The target is a PilZ domain-containing protein from Halobacillus.

Target sequence: MRYKRHETLRYKFKDPLPASFKIIKIDDHAVDTTQGHGHIINMSPGGLRLAINLKLPAKQKVQLFVETTILNHSLHFISDVVWTKPVGSTQHYGLIFIDDHHEEIMKILKEYHKKQQSNFLLG

Starting binder: MRRKYKIKANRIEDSDKTIFVAPIQRRDGKPVGNAYILFDKKEKTMVYIGADENGQPAVEEYEDVKIKLYGGLEVEVEV

Predicted complex (target, then binder):
């Protein structure tokens, strides 16, 4: 029996979320690199779109460790870079999570969405 | 313009693609982790993965790279 993942929920942040990243793997080699900073444009239970100024190596497979906070929940992702797109002076990267974060992210994104709707009605 | 770099580095792979690892530090001497140099012997290309002078992540890609080993790593790159 195969489990269905809820991959249709993709939340685009009105204000992109601050995030940090580290390159943790290049091809088959684990690496220890310095921390960089960027923003998360959108997120689903299975991945995210990261905007950073760094041009990652074009010909190597890259894994990123990404950190962010949503509603006081610290989130950490080990991710494969699966696409890149230059956007103005920045680079956008499509990331797929290696670890299973589906339930945690689904819950947090639904809660975040509710609070955005509540703030709109109160404002 | 070509530049020569002399680095005390460890080789972690010995094949057509060689990886060198060296510690890096800021101008004030504070350590900021490691630099990685991925050399493709066949393509004569190099990828530097490390930090800039401010400790921020940096990636540099070079072509037509020459490497000489005289008890340490010496790399001549186009900059």

All structures and binding effects described here come from computational prediction, not from experiments.

## Mutant 1

Problem: How does V59T, in binder strand 5, compare with the baseline (the best design so far, initially the starting binder)?

Solution: Computed binding goes down sharply. Binder Val59 packs against the target's Leu54 and Pro57, whereas the mutant cannot be placed reliably. Threonine is about valine's size, so its hydroxyl probably suits this nonpolar patch poorly.

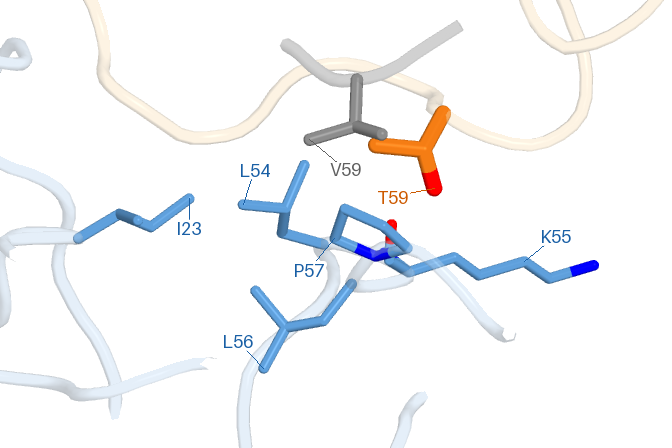
V59T (old side chain gray, new orange) is overlaid on the baseline pose near target Leu54 and Pro57 (blue). Throughout, dashed lines are the polar contacts of just the one model drawn; some don't hold up in repeat predictions, and the text doesn't count them.

## Mutant 2

Problem: What does V59W do at the same position?

Solution: Predicted affinity is far lower, and no dependable pose emerges. Tryptophan is hydrophobic but probably too bulky for valine's place against target Leu54 and Pro57.

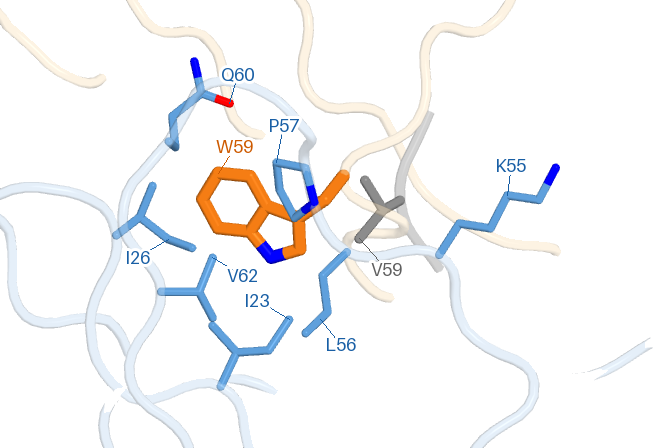
V59W is overlaid on the baseline pose near target Ile23, Ile26 and Pro57.

## Mutant 3

Problem: What follows from N34D in strand 3 with I49Q in strand 4?

Solution: The pair is predicted to be strongly deleterious, leaving the binder's placement uncertain. Binder Ile49 loses the nonpolar side chain that covers target Ile26 and Pro57, while Asp34 brings a negative charge where asparagine grazes target Asp32. Either could be responsible.

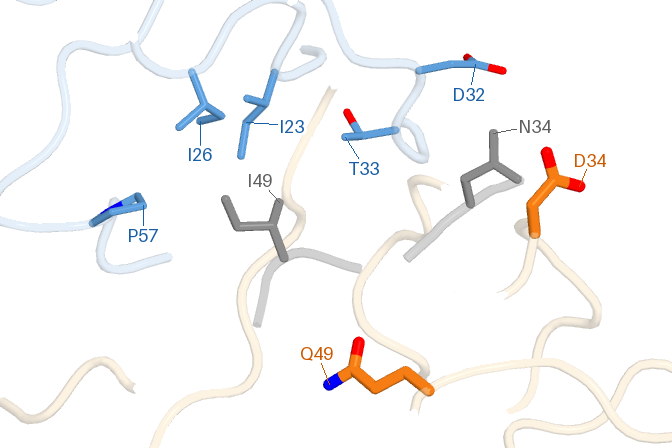
I49Q and N34D are overlaid on the baseline pose near target Ile26, Asp32 and Pro57.

## Mutant 4

Problem: Does A58F in strand 5 change anything?

Solution: It is predicted to be neutral and is not kept. Like alanine, the phenylalanine only brushes target Leu54, so its bulk seems to go unused. Binder Pro57 trades packing on target Thr34 for Leu54.

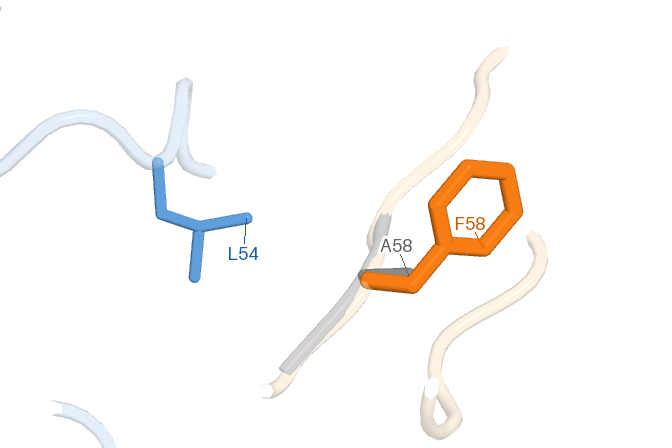
A58F is shown beside target Leu54.

## Mutant 5

Problem: How do Y36V in strand 3 and V59Y fare together?

Solution: They are expected to hurt badly, and no convincing complex forms. Binder Tyr36 rests on target Val31 and Thr33 and hydrogen-bonds to the Asp32 backbone, a bond valine's side chain cannot make. Tyr59 may also crowd its site, as suspected for tryptophan.

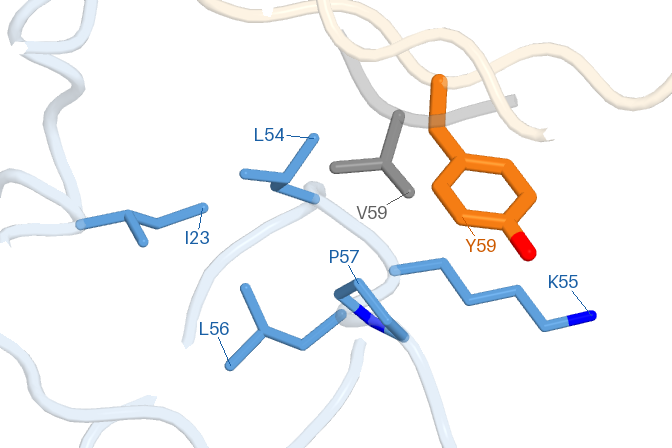
V59Y is shown near target Ile23, Leu54 and Pro57.

## Mutant 6

Problem: What about Y36F with E61L in strand 5?

Solution: Computed binding goes down steeply, with no trustworthy pose. Binder Tyr36 and Glu61 hydrogen-bond to the target backbone at Asp32 and Ala58, respectively. Neither new side chain can do so, which may explain the drop.

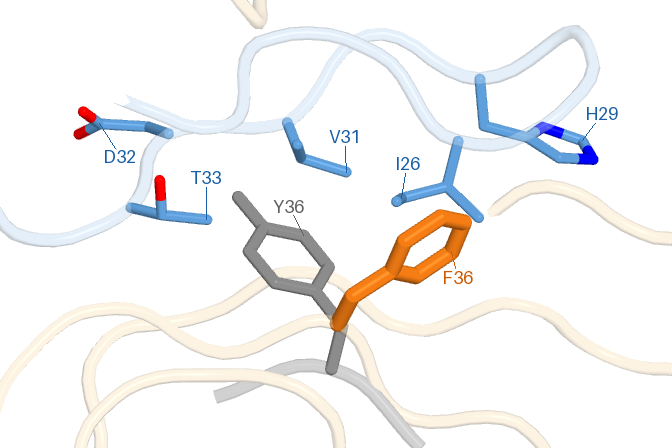
Y36F is overlaid on the baseline pose near target Val31, Asp32 and Thr33.

## Mutant 7

Problem: What is the effect of Y36M plus P57K in strand 5?

Solution: Predicted affinity is much lower, and the docking is unresolved. Binder Pro57 nestles against target Phe21, Thr34, Gln35 and Gly36, where a long, charged lysine seems ill suited. Methionine also removes the binder's Tyr36 ring and hydroxyl, so the blame cannot be divided.

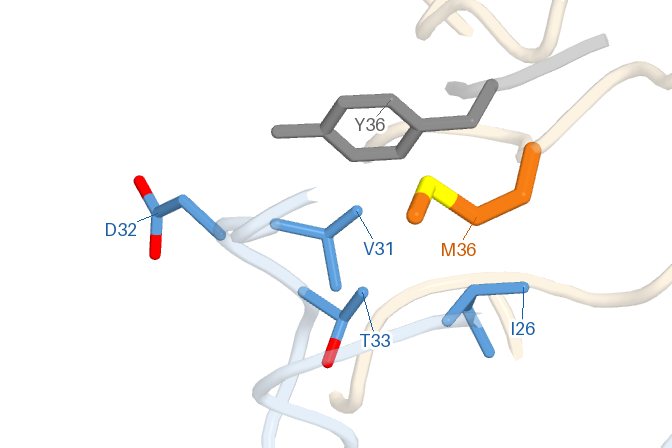
Y36M is overlaid on the baseline pose near target Val31, Asp32 and Thr33.

## Mutant 8

Problem: How does the binder respond to I19M in strand 2, Y36F and I49F?

Solution: Computed binding goes down. Binder Met19 still touches target His29, and Phe49 adds target Ile23 to Ile26 and Pro57. Binder Phe36 packs on target Val31, Asp32 and Thr33 without tyrosine's hydrogen bond. The bonds from binder Glu13 to target His29 and binder Gly55 to target Thr34 also vanish. Extra packing apparently fails to compensate.

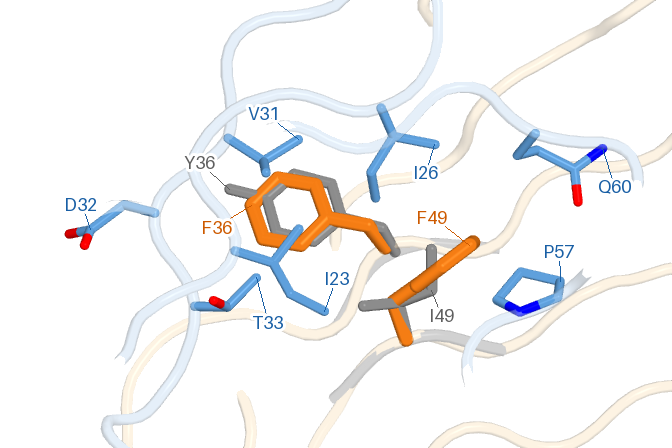
Y36F and I49F are shown with target Ile23, Ile26, Val31, Thr33 and Pro57.

## Mutant 9

Problem: What does P57H do on its own?

Solution: It is predicted to be highly deleterious, and the model finds no firm arrangement. The site along target Phe21 and Thr34 to Gly36 probably prefers compact, rigid proline to larger, polar histidine, consistent with the lysine mutant.

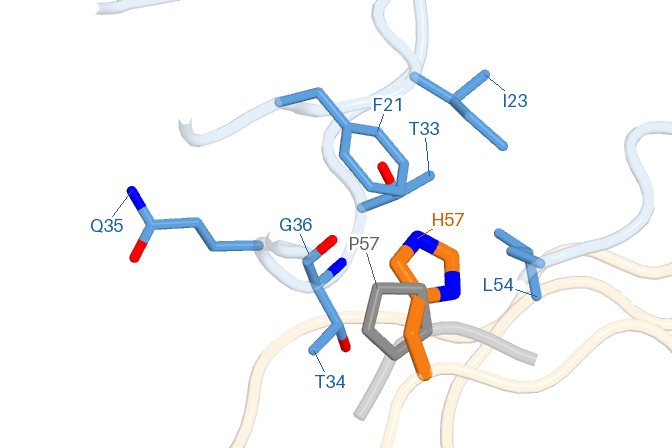
P57H is shown among target Phe21, Thr34, Gln35 and Gly36.

## Mutant 10

Problem: What happens with G55L, in a loop, and E61H?

Solution: They are expected to hurt greatly, and the pose becomes unreliable. Binder Gly55 makes a backbone hydrogen bond to target Thr34, possibly in a conformation that leucine disfavors. Histidine may also fail to reproduce binder Glu61's bond to target Ala58.

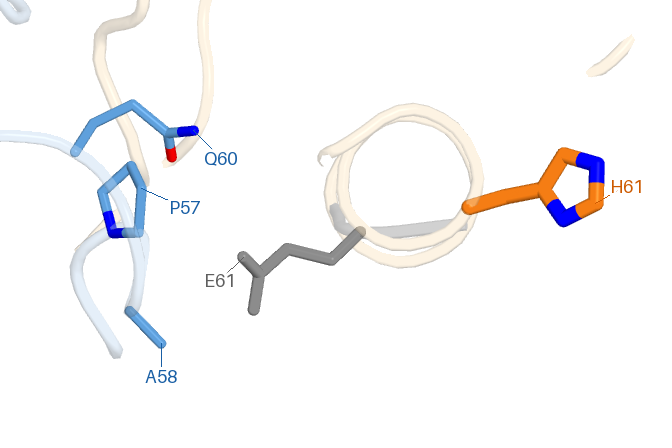
E61H is overlaid on the baseline pose near target Pro57, Ala58 and Gln60.

## Mutant 11

Problem: How does Y36F fare when paired with E61D?

Solution: Predicted affinity is lower. Binder Phe36 shifts onto target Ile26, His29 and Val31, losing the bond to Asp32. Binder Asp61 keeps its charge but scarcely reaches target Ala58, suggesting that length matters. Binder Glu13 also loses its bond to target His29.

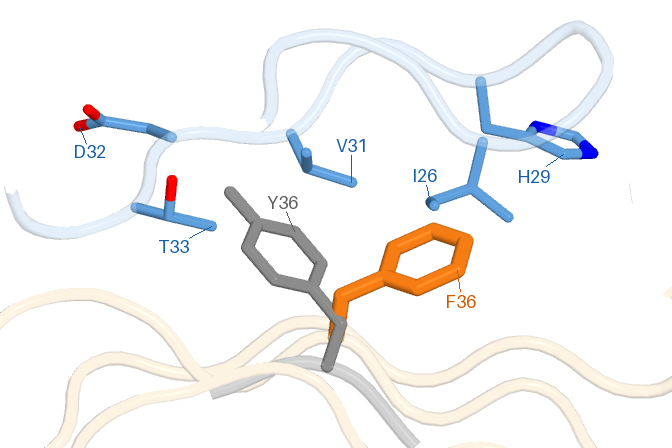
Y36F is shown with target Ile26, His29, Val31 and Asp32.

## Mutant 12

Problem: What does the charge reversal E60K in strand 5 do?

Solution: Computed binding goes up, and this mutant becomes the baseline. Neither side chain touches the target consistently, so the effect is presumably indirect. A backbone bond to target Thr34 now comes from binder Val32 instead of Gly55, and binder Leu38 stops packing on target Ile26.

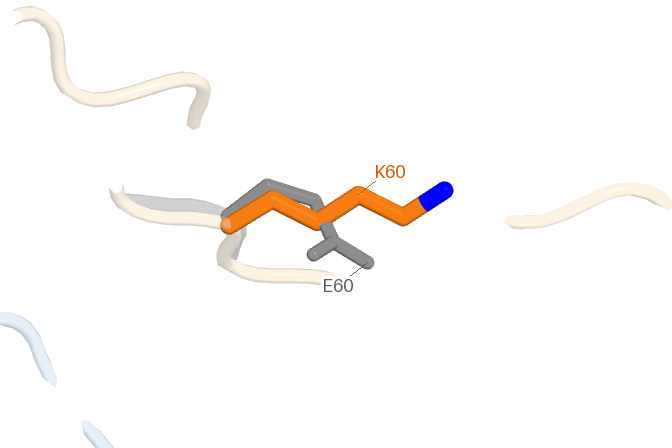
E60K is shown, with no target residue close enough to draw.

## Mutant 13

Problem: What comes of K6Y, A22P and T45S, in strands 1, 2 and 4?

Solution: The trio is predicted to be beneficial and joins the baseline. Of the new residues, only Ser45 even grazes the target, at Lys59. Binder Phe20 now packs on target His29 and Val31, while binder Ile19 leaves His29 and binder Val32 releases target Thr34. Binder Asn34 bonds to the target's Asp32 backbone through its side chain instead of its main chain. This rearrangement may help, but no single mutation can be credited.

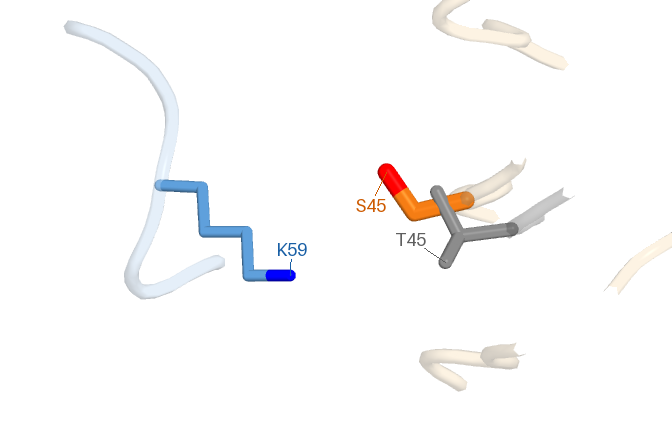
T45S is shown beside target Lys59.

## Mutant 14

Problem: How do F20T in strand 2, Y36R and Q56H in strand 5 perform?

Solution: Predicted affinity is far lower. Binder Thr20 keeps target His29 but loses Val31. Binder Arg36 still touches target Val31 and bonds to His29 and the Ala30 backbone, but both it and binder Asn34 lose their bonds to target Asp32. Binder His56, like glutamine, just skims target Thr34. Losing the aromatic rings plausibly outweighs the new bonds.

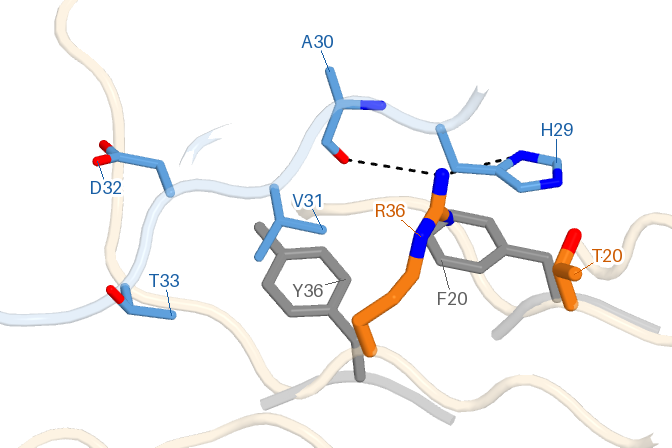
Y36R and F20T are shown with target His29, Ala30, Val31 and Asp32.

## Mutant 15

Problem: What is the result of P23F in strand 2 with I67M in strand 6?

Solution: The pair is expected to help and is carried forward. Neither position makes lasting target contact, before or after. Binder Gly55 regains its bond to target Thr34, while binder Ala51 stops packing there. Replacing proline might regularize the strand, but the contacts do not establish a cause.

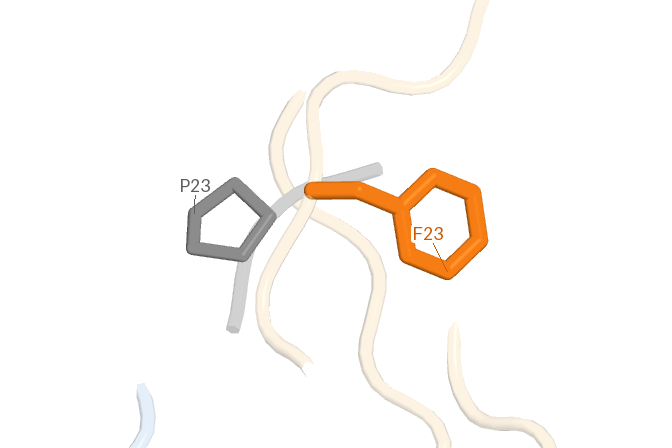
P23F is shown, with no target residue within drawing range.

## Mutant 16

Problem: What do E13D, in a loop, and E74R, in strand 7, do?

Solution: Computed binding goes up, and both enter the baseline. Binder Glu13 by now only brushes target His29, and aspartate has no steady contact. Binder position 74 stays clear of the target. The contacts leave this gain unexplained.

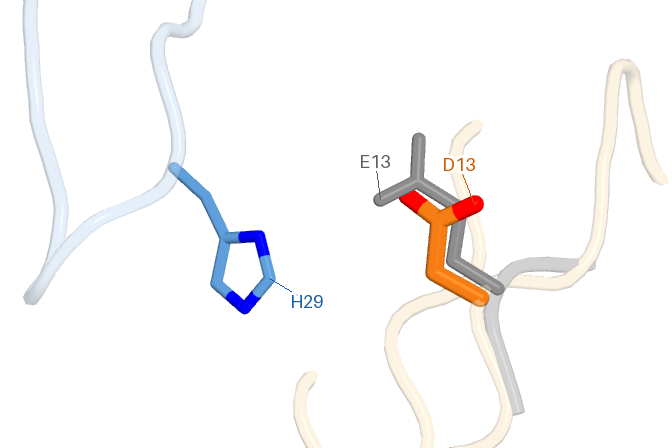
E13D is shown near target His29.

## Mutant 17

Problem: How do L38V in strand 3 and A58V compare with the baseline?

Solution: They are predicted to be neutral and are not adopted. Binder position 38 stays in glancing contact with target Ile26, Asp27 and Gln60, and position 58 with target Leu54, so both seem peripheral. Binder Asn34 gains a bond to target Asp32, while binder Pro57 loses packing on target Thr34.

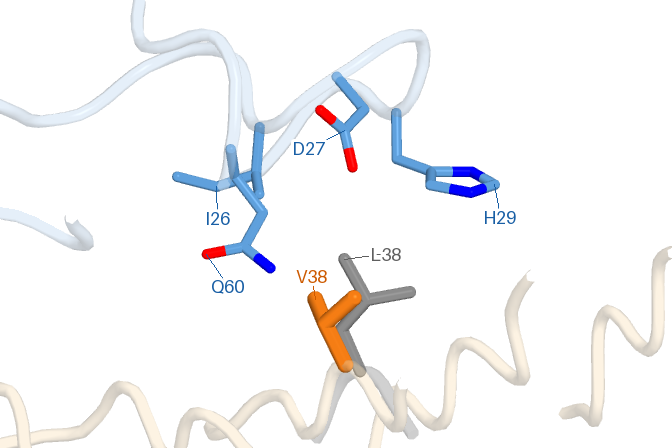
L38V is shown with target Ile26, Asp27, His29 and Gln60.

## What the target wants

The best design is mutant 16, carrying K6Y, E13D, A22P, P23F, T45S, E60K, I67M and E74R. It has a confidently modelled interface and far higher predicted affinity than the start.

Final binder: MRRKYYIKANRIDDSDKTIFVPFIQRRDGKPVGNAYILFDKKEKSMVYIGADENGQPAVKEYEDVKMKLYGGLRVEVEV

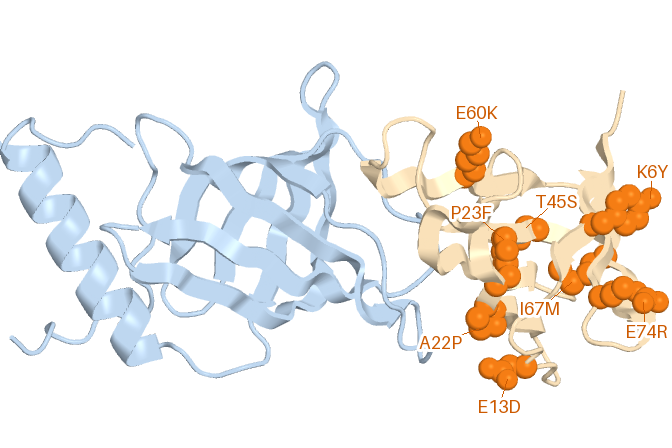
The final complex shows the target in pale blue, the binder in pale orange and the changed side chains as orange spheres.

The predictions favor compact nonpolar side chains at the center: binder Pro57 against target Phe21, Thr34 to Gly36 and Leu54; binder Val59 against target Leu54 and Pro57; and binder Val47 and Ile49 against target Pro57 and Ile26, respectively. Along the target's loop they favor aromatic rings, with binder Phe20 on target His29 and Val31, and binder Tyr36 on target Val31.

Hydrogen bonds complete the modelled interface: binder Asn34 and Tyr36 to the target's Asp32 backbone, binder Glu61 to the target's Ala58 backbone, and the binder's Gly55 backbone to target Thr34.

The clearest things to avoid are polarity or bulk at binder position 59 and histidine at 57. Replacing binder Phe20, Asn34, Tyr36, Ile49, Gly55 or Glu61 also looks risky, although these were changed only in combinations. Binder positions 38 and 58 appear tolerant. The predicted gains all come from keeping the central residues and mutating positions with little or no direct target contact.